# Designing a nanobody against an apricot DUF4219 protein

The target is a DUF4219 domain-containing protein from Prunus armeniaca, possibly just one domain of it: MERQYGSSSHPPQFNGENYGEWKARIQAYIWAQGDDVWDLVLEGYAAPTKTERTIEKRKIETKDGVEEKDVVVSEFQIPKPKIEWTAEEKAMSVYNQKGIHAIFVAISSEQFAHIRNCKTSKEVWDNLIIVQGE

The starting nanobody, numbered sequentially along its chain: QVQLQESGGGLVQAGGSLRLSCAASRSIDEFDYTNWYRQPPGMQRELVATIFSAGITIYADSVKGRFTISRDRARNTVYLQMNSLKPEDTGVYYCNAELEDEETGERLDYWGQGTQVTVSS

Every structure and binding outcome here is a computed prediction, not a measurement.

## 1. F52→A/E100→W

Binder F52, in CDR2, lies against target Q97, K98 and H101, while E100, in CDR3, grazes target K119. What does F52→A/E100→W do to binding?

Prediction: It impairs it severely. The model cannot place this variant reliably. Losing the ring probably leaves a gap against the target helix, though tryptophan could also be responsible.

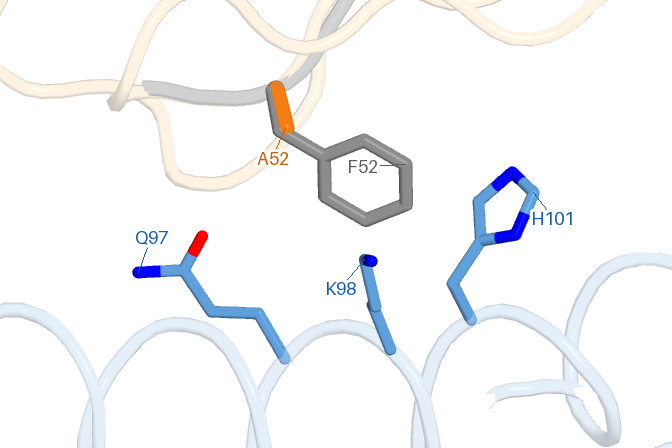
F52→A on the parent's pose, with the old side chain gray, the new one orange, and target Q97, K98 and H101 blue. The close-ups each come from a single predicted structure, whose polar contacts are dashed; the text counts only contacts that most of the models share.

## 2. E100→D/L108→Q

In CDR3, E100 and L108 only brush target K119 and R116, respectively. Would E100→D/L108→Q hurt how the binder sticks?

Prediction: Yes, badly, and no dependable pose emerges. Such faint contacts do not explain the loss; perhaps these residues shape the loop.

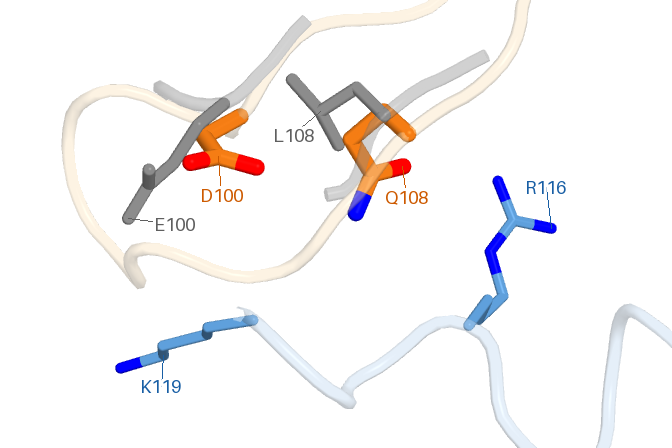
E100→D/L108→Q on the parent's pose, near target R116 and K119.

## 3. T34→I/F52→L

T34, in CDR1, has no lasting target contact, while F52 covers target Q97, K98 and H101. Does T34→I/F52→L tighten or loosen the modelled complex?

Prediction: It loosens it greatly, leaving the pose uncertain. Leucine is hydrophobic but lacks the flat ring, which may matter, although T34→I could contribute.

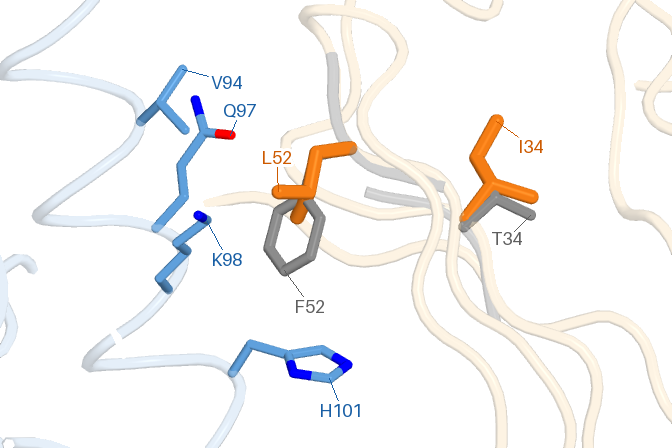
T34→I/F52→L on the parent's pose, near target V94, Q97, K98 and H101.

## 4. I56→E

I56, in CDR2, rests against target K98. Would I56→E be a gain or a loss for binding?

Prediction: A gain. Glutamate forms a salt bridge with K98, likely suiting the lysine's positive tip as isoleucine cannot. This variant becomes the parent sequence.

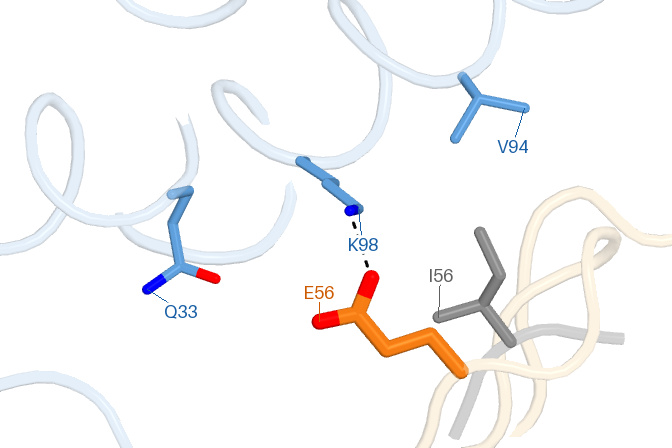
I56→E beside target Q33, V94 and K98.

## 5. Y33→D

Y33, in CDR1, leans on target H101. How does Y33→D affect binding?

Prediction: It impairs it sharply, and the model finds no trustworthy pose. A short, charged side chain probably cannot replace the ring's broad contact with histidine.

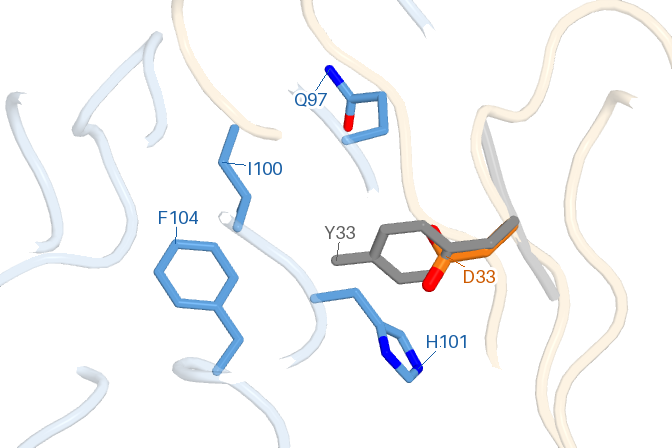
Y33→D on the parent's pose, near target Q97, I100, H101 and F104.

## 6. F52→L/T57→N

F52 now contacts target K98 and H101, while T57, also in CDR2, makes no stable contact. Would F52→L/T57→N hurt binding?

Prediction: Yes, considerably. N57 stays off the target, and L52 keeps K98 but loses H101. That again suggests the ring matters, without isolating it.

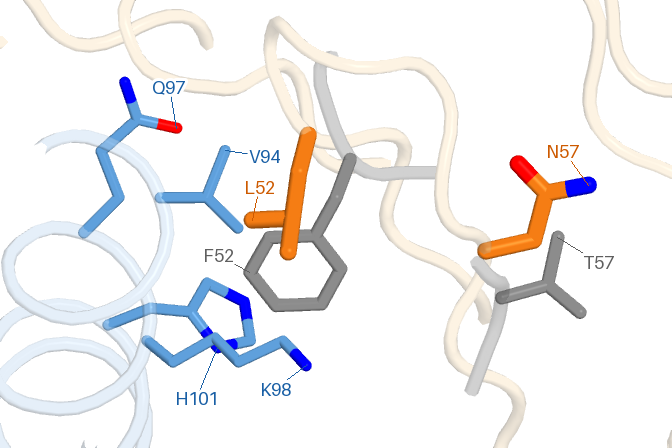
F52→L/T57→N near target V94, Q97, K98 and H101.

## 7. E30→T/F52→Y

E30, in CDR1, skims target K82, and F52 sits against target K98 and H101. Does E30→T/F52→Y tighten or loosen the modelled complex?

Prediction: It loosens it. T30 loses the faint contact, while Y52 keeps both partners and hydrogen-bonds to H101. The contacts do not explain the decline, but an extra bond clearly guarantees nothing.

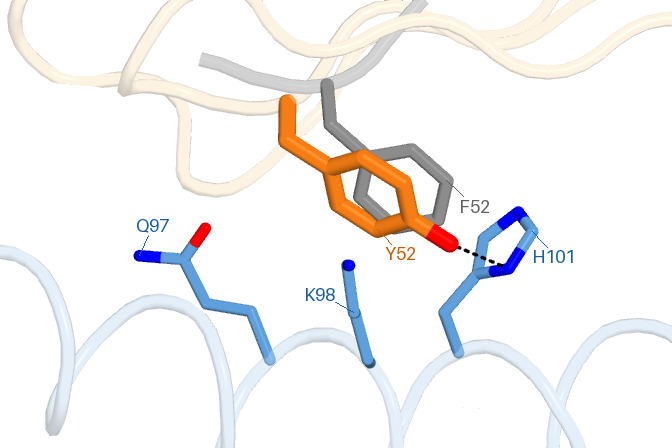
F52→Y beside target Q97, K98 and H101.

## 8. D32→Q/E56→W

D32, in CDR1, lies against target Q97, and E56 pairs with target K98. Is D32→Q/E56→W a gain or a loss?

Prediction: A loss. In a different pose, Q32 retains Q97 and hydrogen-bonds to the target's K119 backbone, while W56 spreads across target V94, Q97, K98 and H101. The added surface may not make up for the missing salt bridge.

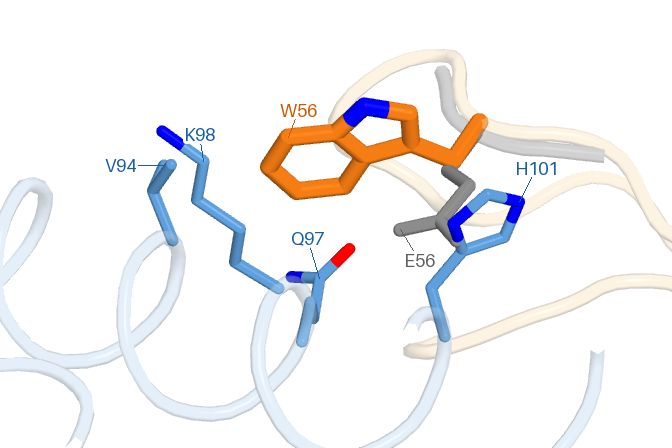
E56→W near target V94, Q97, K98 and H101, with the parent laid onto the new pose.

## 9. T50→S

T50, in CDR2, both hydrogen-bonds to and presses against target H101. What does T50→S do to binding?

Prediction: It impairs it greatly. Serine keeps both interactions, so the contacts give no explanation. Threonine's extra methyl may fill space or hold the hydroxyl in position.

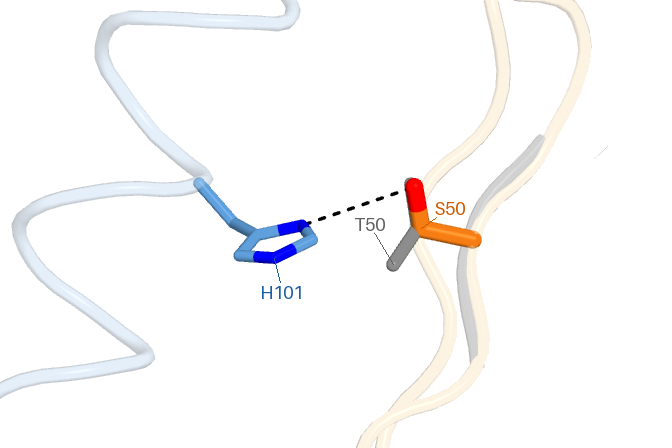
T50→S beside target H101, with the parent laid onto the new pose.

## 10. E98→M/R107→V

In CDR3, E98 grazes target F104 and F112, and R107 lightly contacts target I100, F104, R116, N117 and C118. Would E98→M/R107→V hurt binding?

Prediction: Yes, severely, with no reliable pose. Valine lacks arginine's reach, and both changes remove charges that may organize the loop.

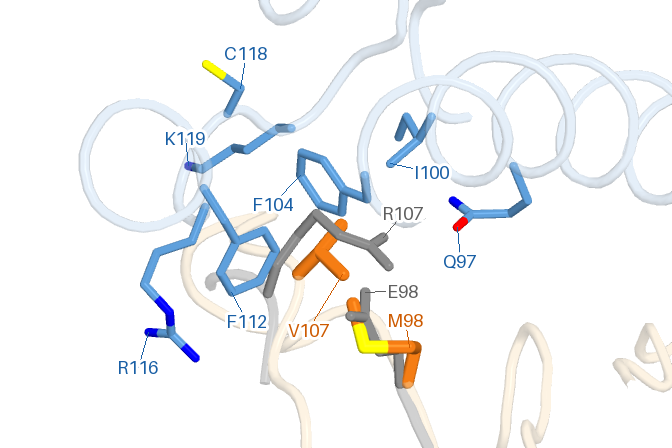
E98→M/R107→V on the parent's pose, near target I100, F104, F112, R116 and C118.

## 11. N35→T/E102→R

N35, in CDR1, hydrogen-bonds to target H101, while E102, in CDR3, brushes target K82. Does N35→T/E102→R tighten or loosen the modelled complex?

Prediction: It loosens it. T35 only just reaches H101 and R102 has no steady partner, though binder R107 settles against target C118. The lost bond or a positive charge near lysine could be the cause.

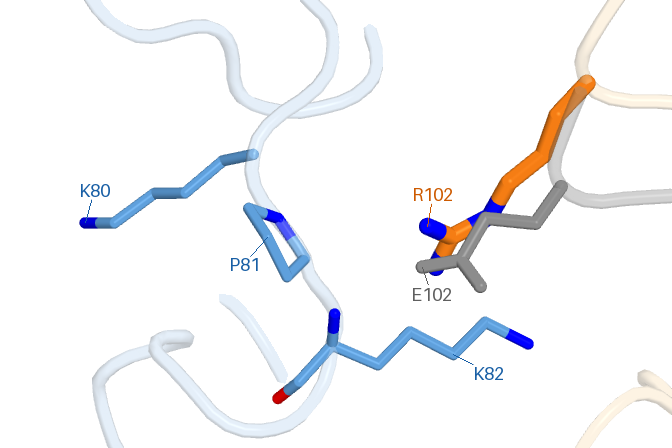
E102→R near target K80, P81 and K82.

## 12. A54→S/D109→T

A54, in CDR2, skims target V94, and D109, in CDR3, forms a salt bridge with target R116. Would A54→S/D109→T be a gain or a loss?

Prediction: A gain. S54 sits more snugly against V94, while T109 gives up the bridge and grazes target F112. Either change could be responsible, but this bridge seems dispensable. Both enter the parent sequence.

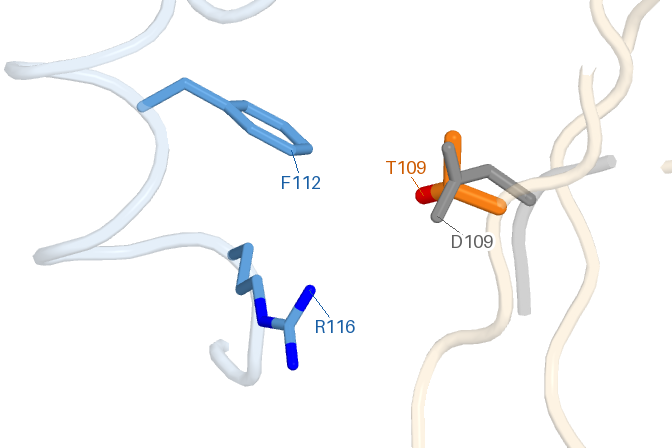
D109→T beside target F112 and R116.

## 13. Y33→G/T50→S

Y33 and T50 both rest on target H101, with T50 also hydrogen-bonding to it. How does Y33→G/T50→S affect binding?

Prediction: It impairs it heavily. The pose shifts, leaving G33 just brushing target Q97 and S50 scarcely reaching H101. Binder N35 and L47 move against H101, but D32, S53 and S54 lose their contacts with target Q97 and V94. Shrinking both side chains probably unseats the binder.

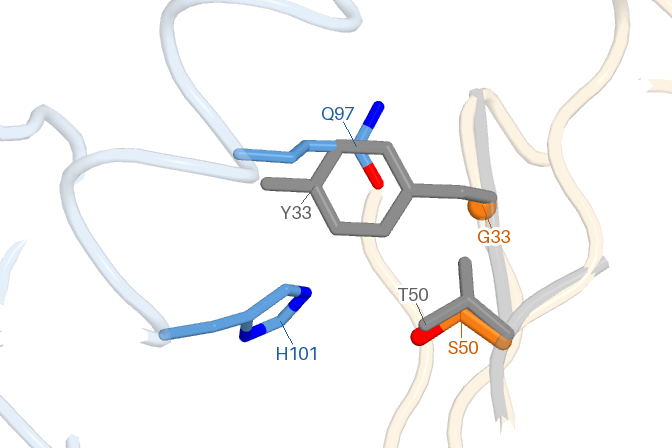
Y33→G/T50→S near target Q97 and H101, with the parent laid onto the new pose.

## 14. D32→F/E56→D

D32 contacts target Q97, and E56 forms its salt bridge with target K98. Would D32→F/E56→D hurt binding?

Prediction: No, it should help. F32 lies against Q97, and D56 keeps the bridge while also nestling against K98. Binder R107 gains a hydrogen bond to Q97 as S53 loses one. The broader ring, the shorter acid or both may fit more closely. Both changes join the parent sequence.

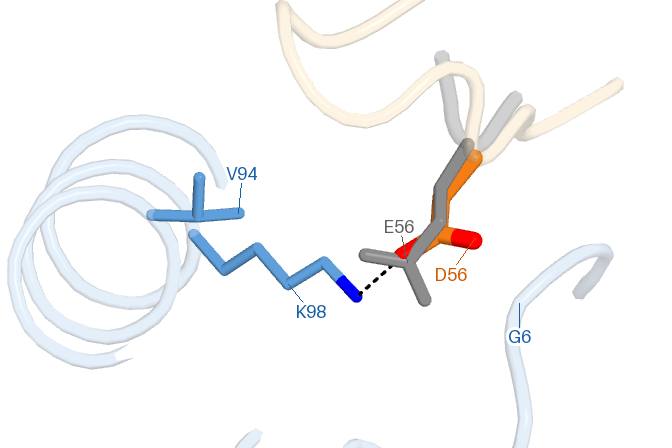
E56→D beside target G6, V94 and K98.

## 15. T50→Q/R107→W

T50 holds target H101, while R107 hydrogen-bonds to target Q97 and lies along I100 and F104. Does T50→Q/R107→W tighten or loosen the modelled complex?

Prediction: It loosens it drastically, and the pose becomes unreliable. Glutamine may crowd H101, or rigid tryptophan may fail to follow arginine's path.

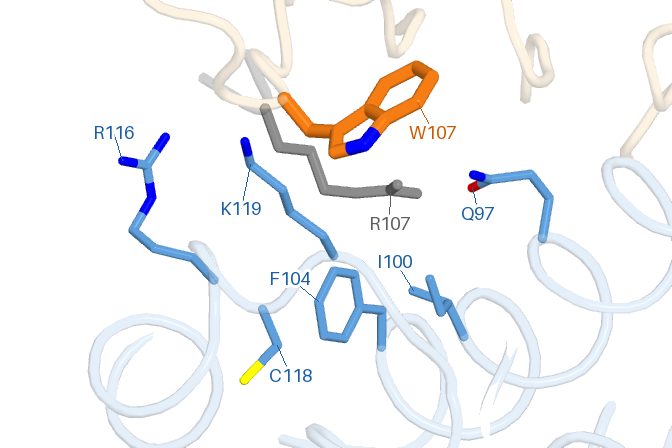
R107→W on the parent's pose, near target Q97, I100, F104 and R116.

## 16. E98→M

E98 has only glancing contact with target F104 and F112. Is E98→M a gain or a loss?

Prediction: A loss. Methionine fits against F104, so the contacts do not account for it. Glutamate may instead support the binder's own loop.

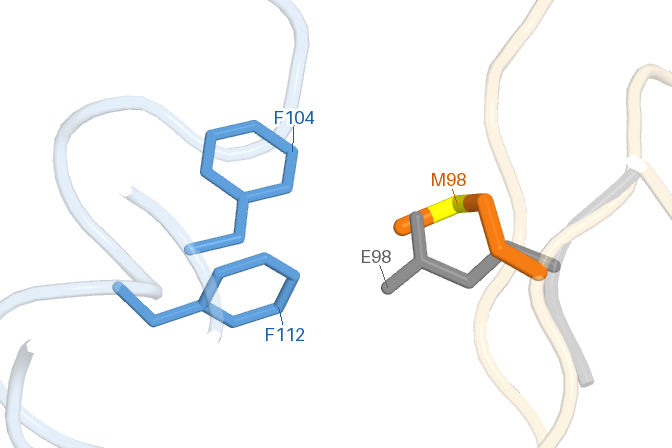
E98→M beside target F104 and F112.

## 17. D56→Y/G105→F

D56 lies against target K98 and pairs with its charge, while the backbone of G105, in CDR3, hydrogen-bonds to target K119. What does D56→Y/G105→F do to binding?

Prediction: It impairs it. F105 keeps the backbone bond, and Y56 still touches K98 but cannot form a salt bridge. The missing charge is a plausible cause, though replacing glycine could also strain the loop.

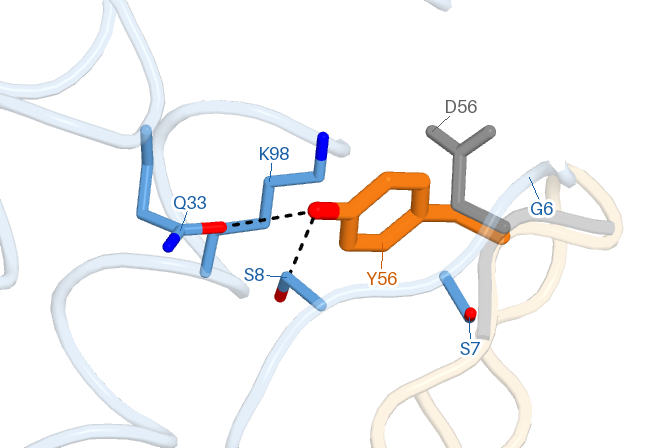
D56→Y near target S8, Q33 and K98.

## What this target wants

Variant 14 is the best overall, carrying D32→F/A54→S/I56→D/D109→T relative to the start. It has a confidently modelled interface and far better predicted binding.

Its sequence: QVQLQESGGGLVQAGGSLRLSCAASRSIDEFFYTNWYRQPPGMQRELVATIFSSGDTIYADSVKGRFTISRDRARNTVYLQMNSLKPEDTGVYYCNAELEDEETGERLTYWGQGTQVTVSS

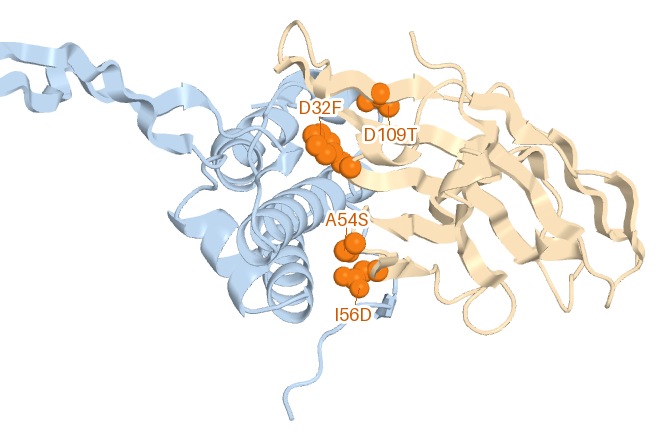
The final complex, with the target pale blue, the binder pale orange and the changed side chains as orange spheres.

The predictions favor a close fit around target H101, with binder rings at Y33 and F52 and compact hydrogen-bonding side chains at N35 and T50. The evidence is firmest for Y33 and T50, each changed alone. Target K98 favors an acid at binder position 56.

Around this core, binder F32 covers target Q97, small S54 meets target V94, and the long side chain of R107 reaches target Q97, I100 and F104. At the edges, binder L47 contacts target V105, Y59 and K64 meet target S8, and the G105 backbone bonds to target K119. The salt bridge to target R116 appears optional.

The predictions argue against shrinking the side chains around H101, trading the acid at 56 for an aromatic ring, or assuming that a lightly contacting residue such as binder E98 is free to change.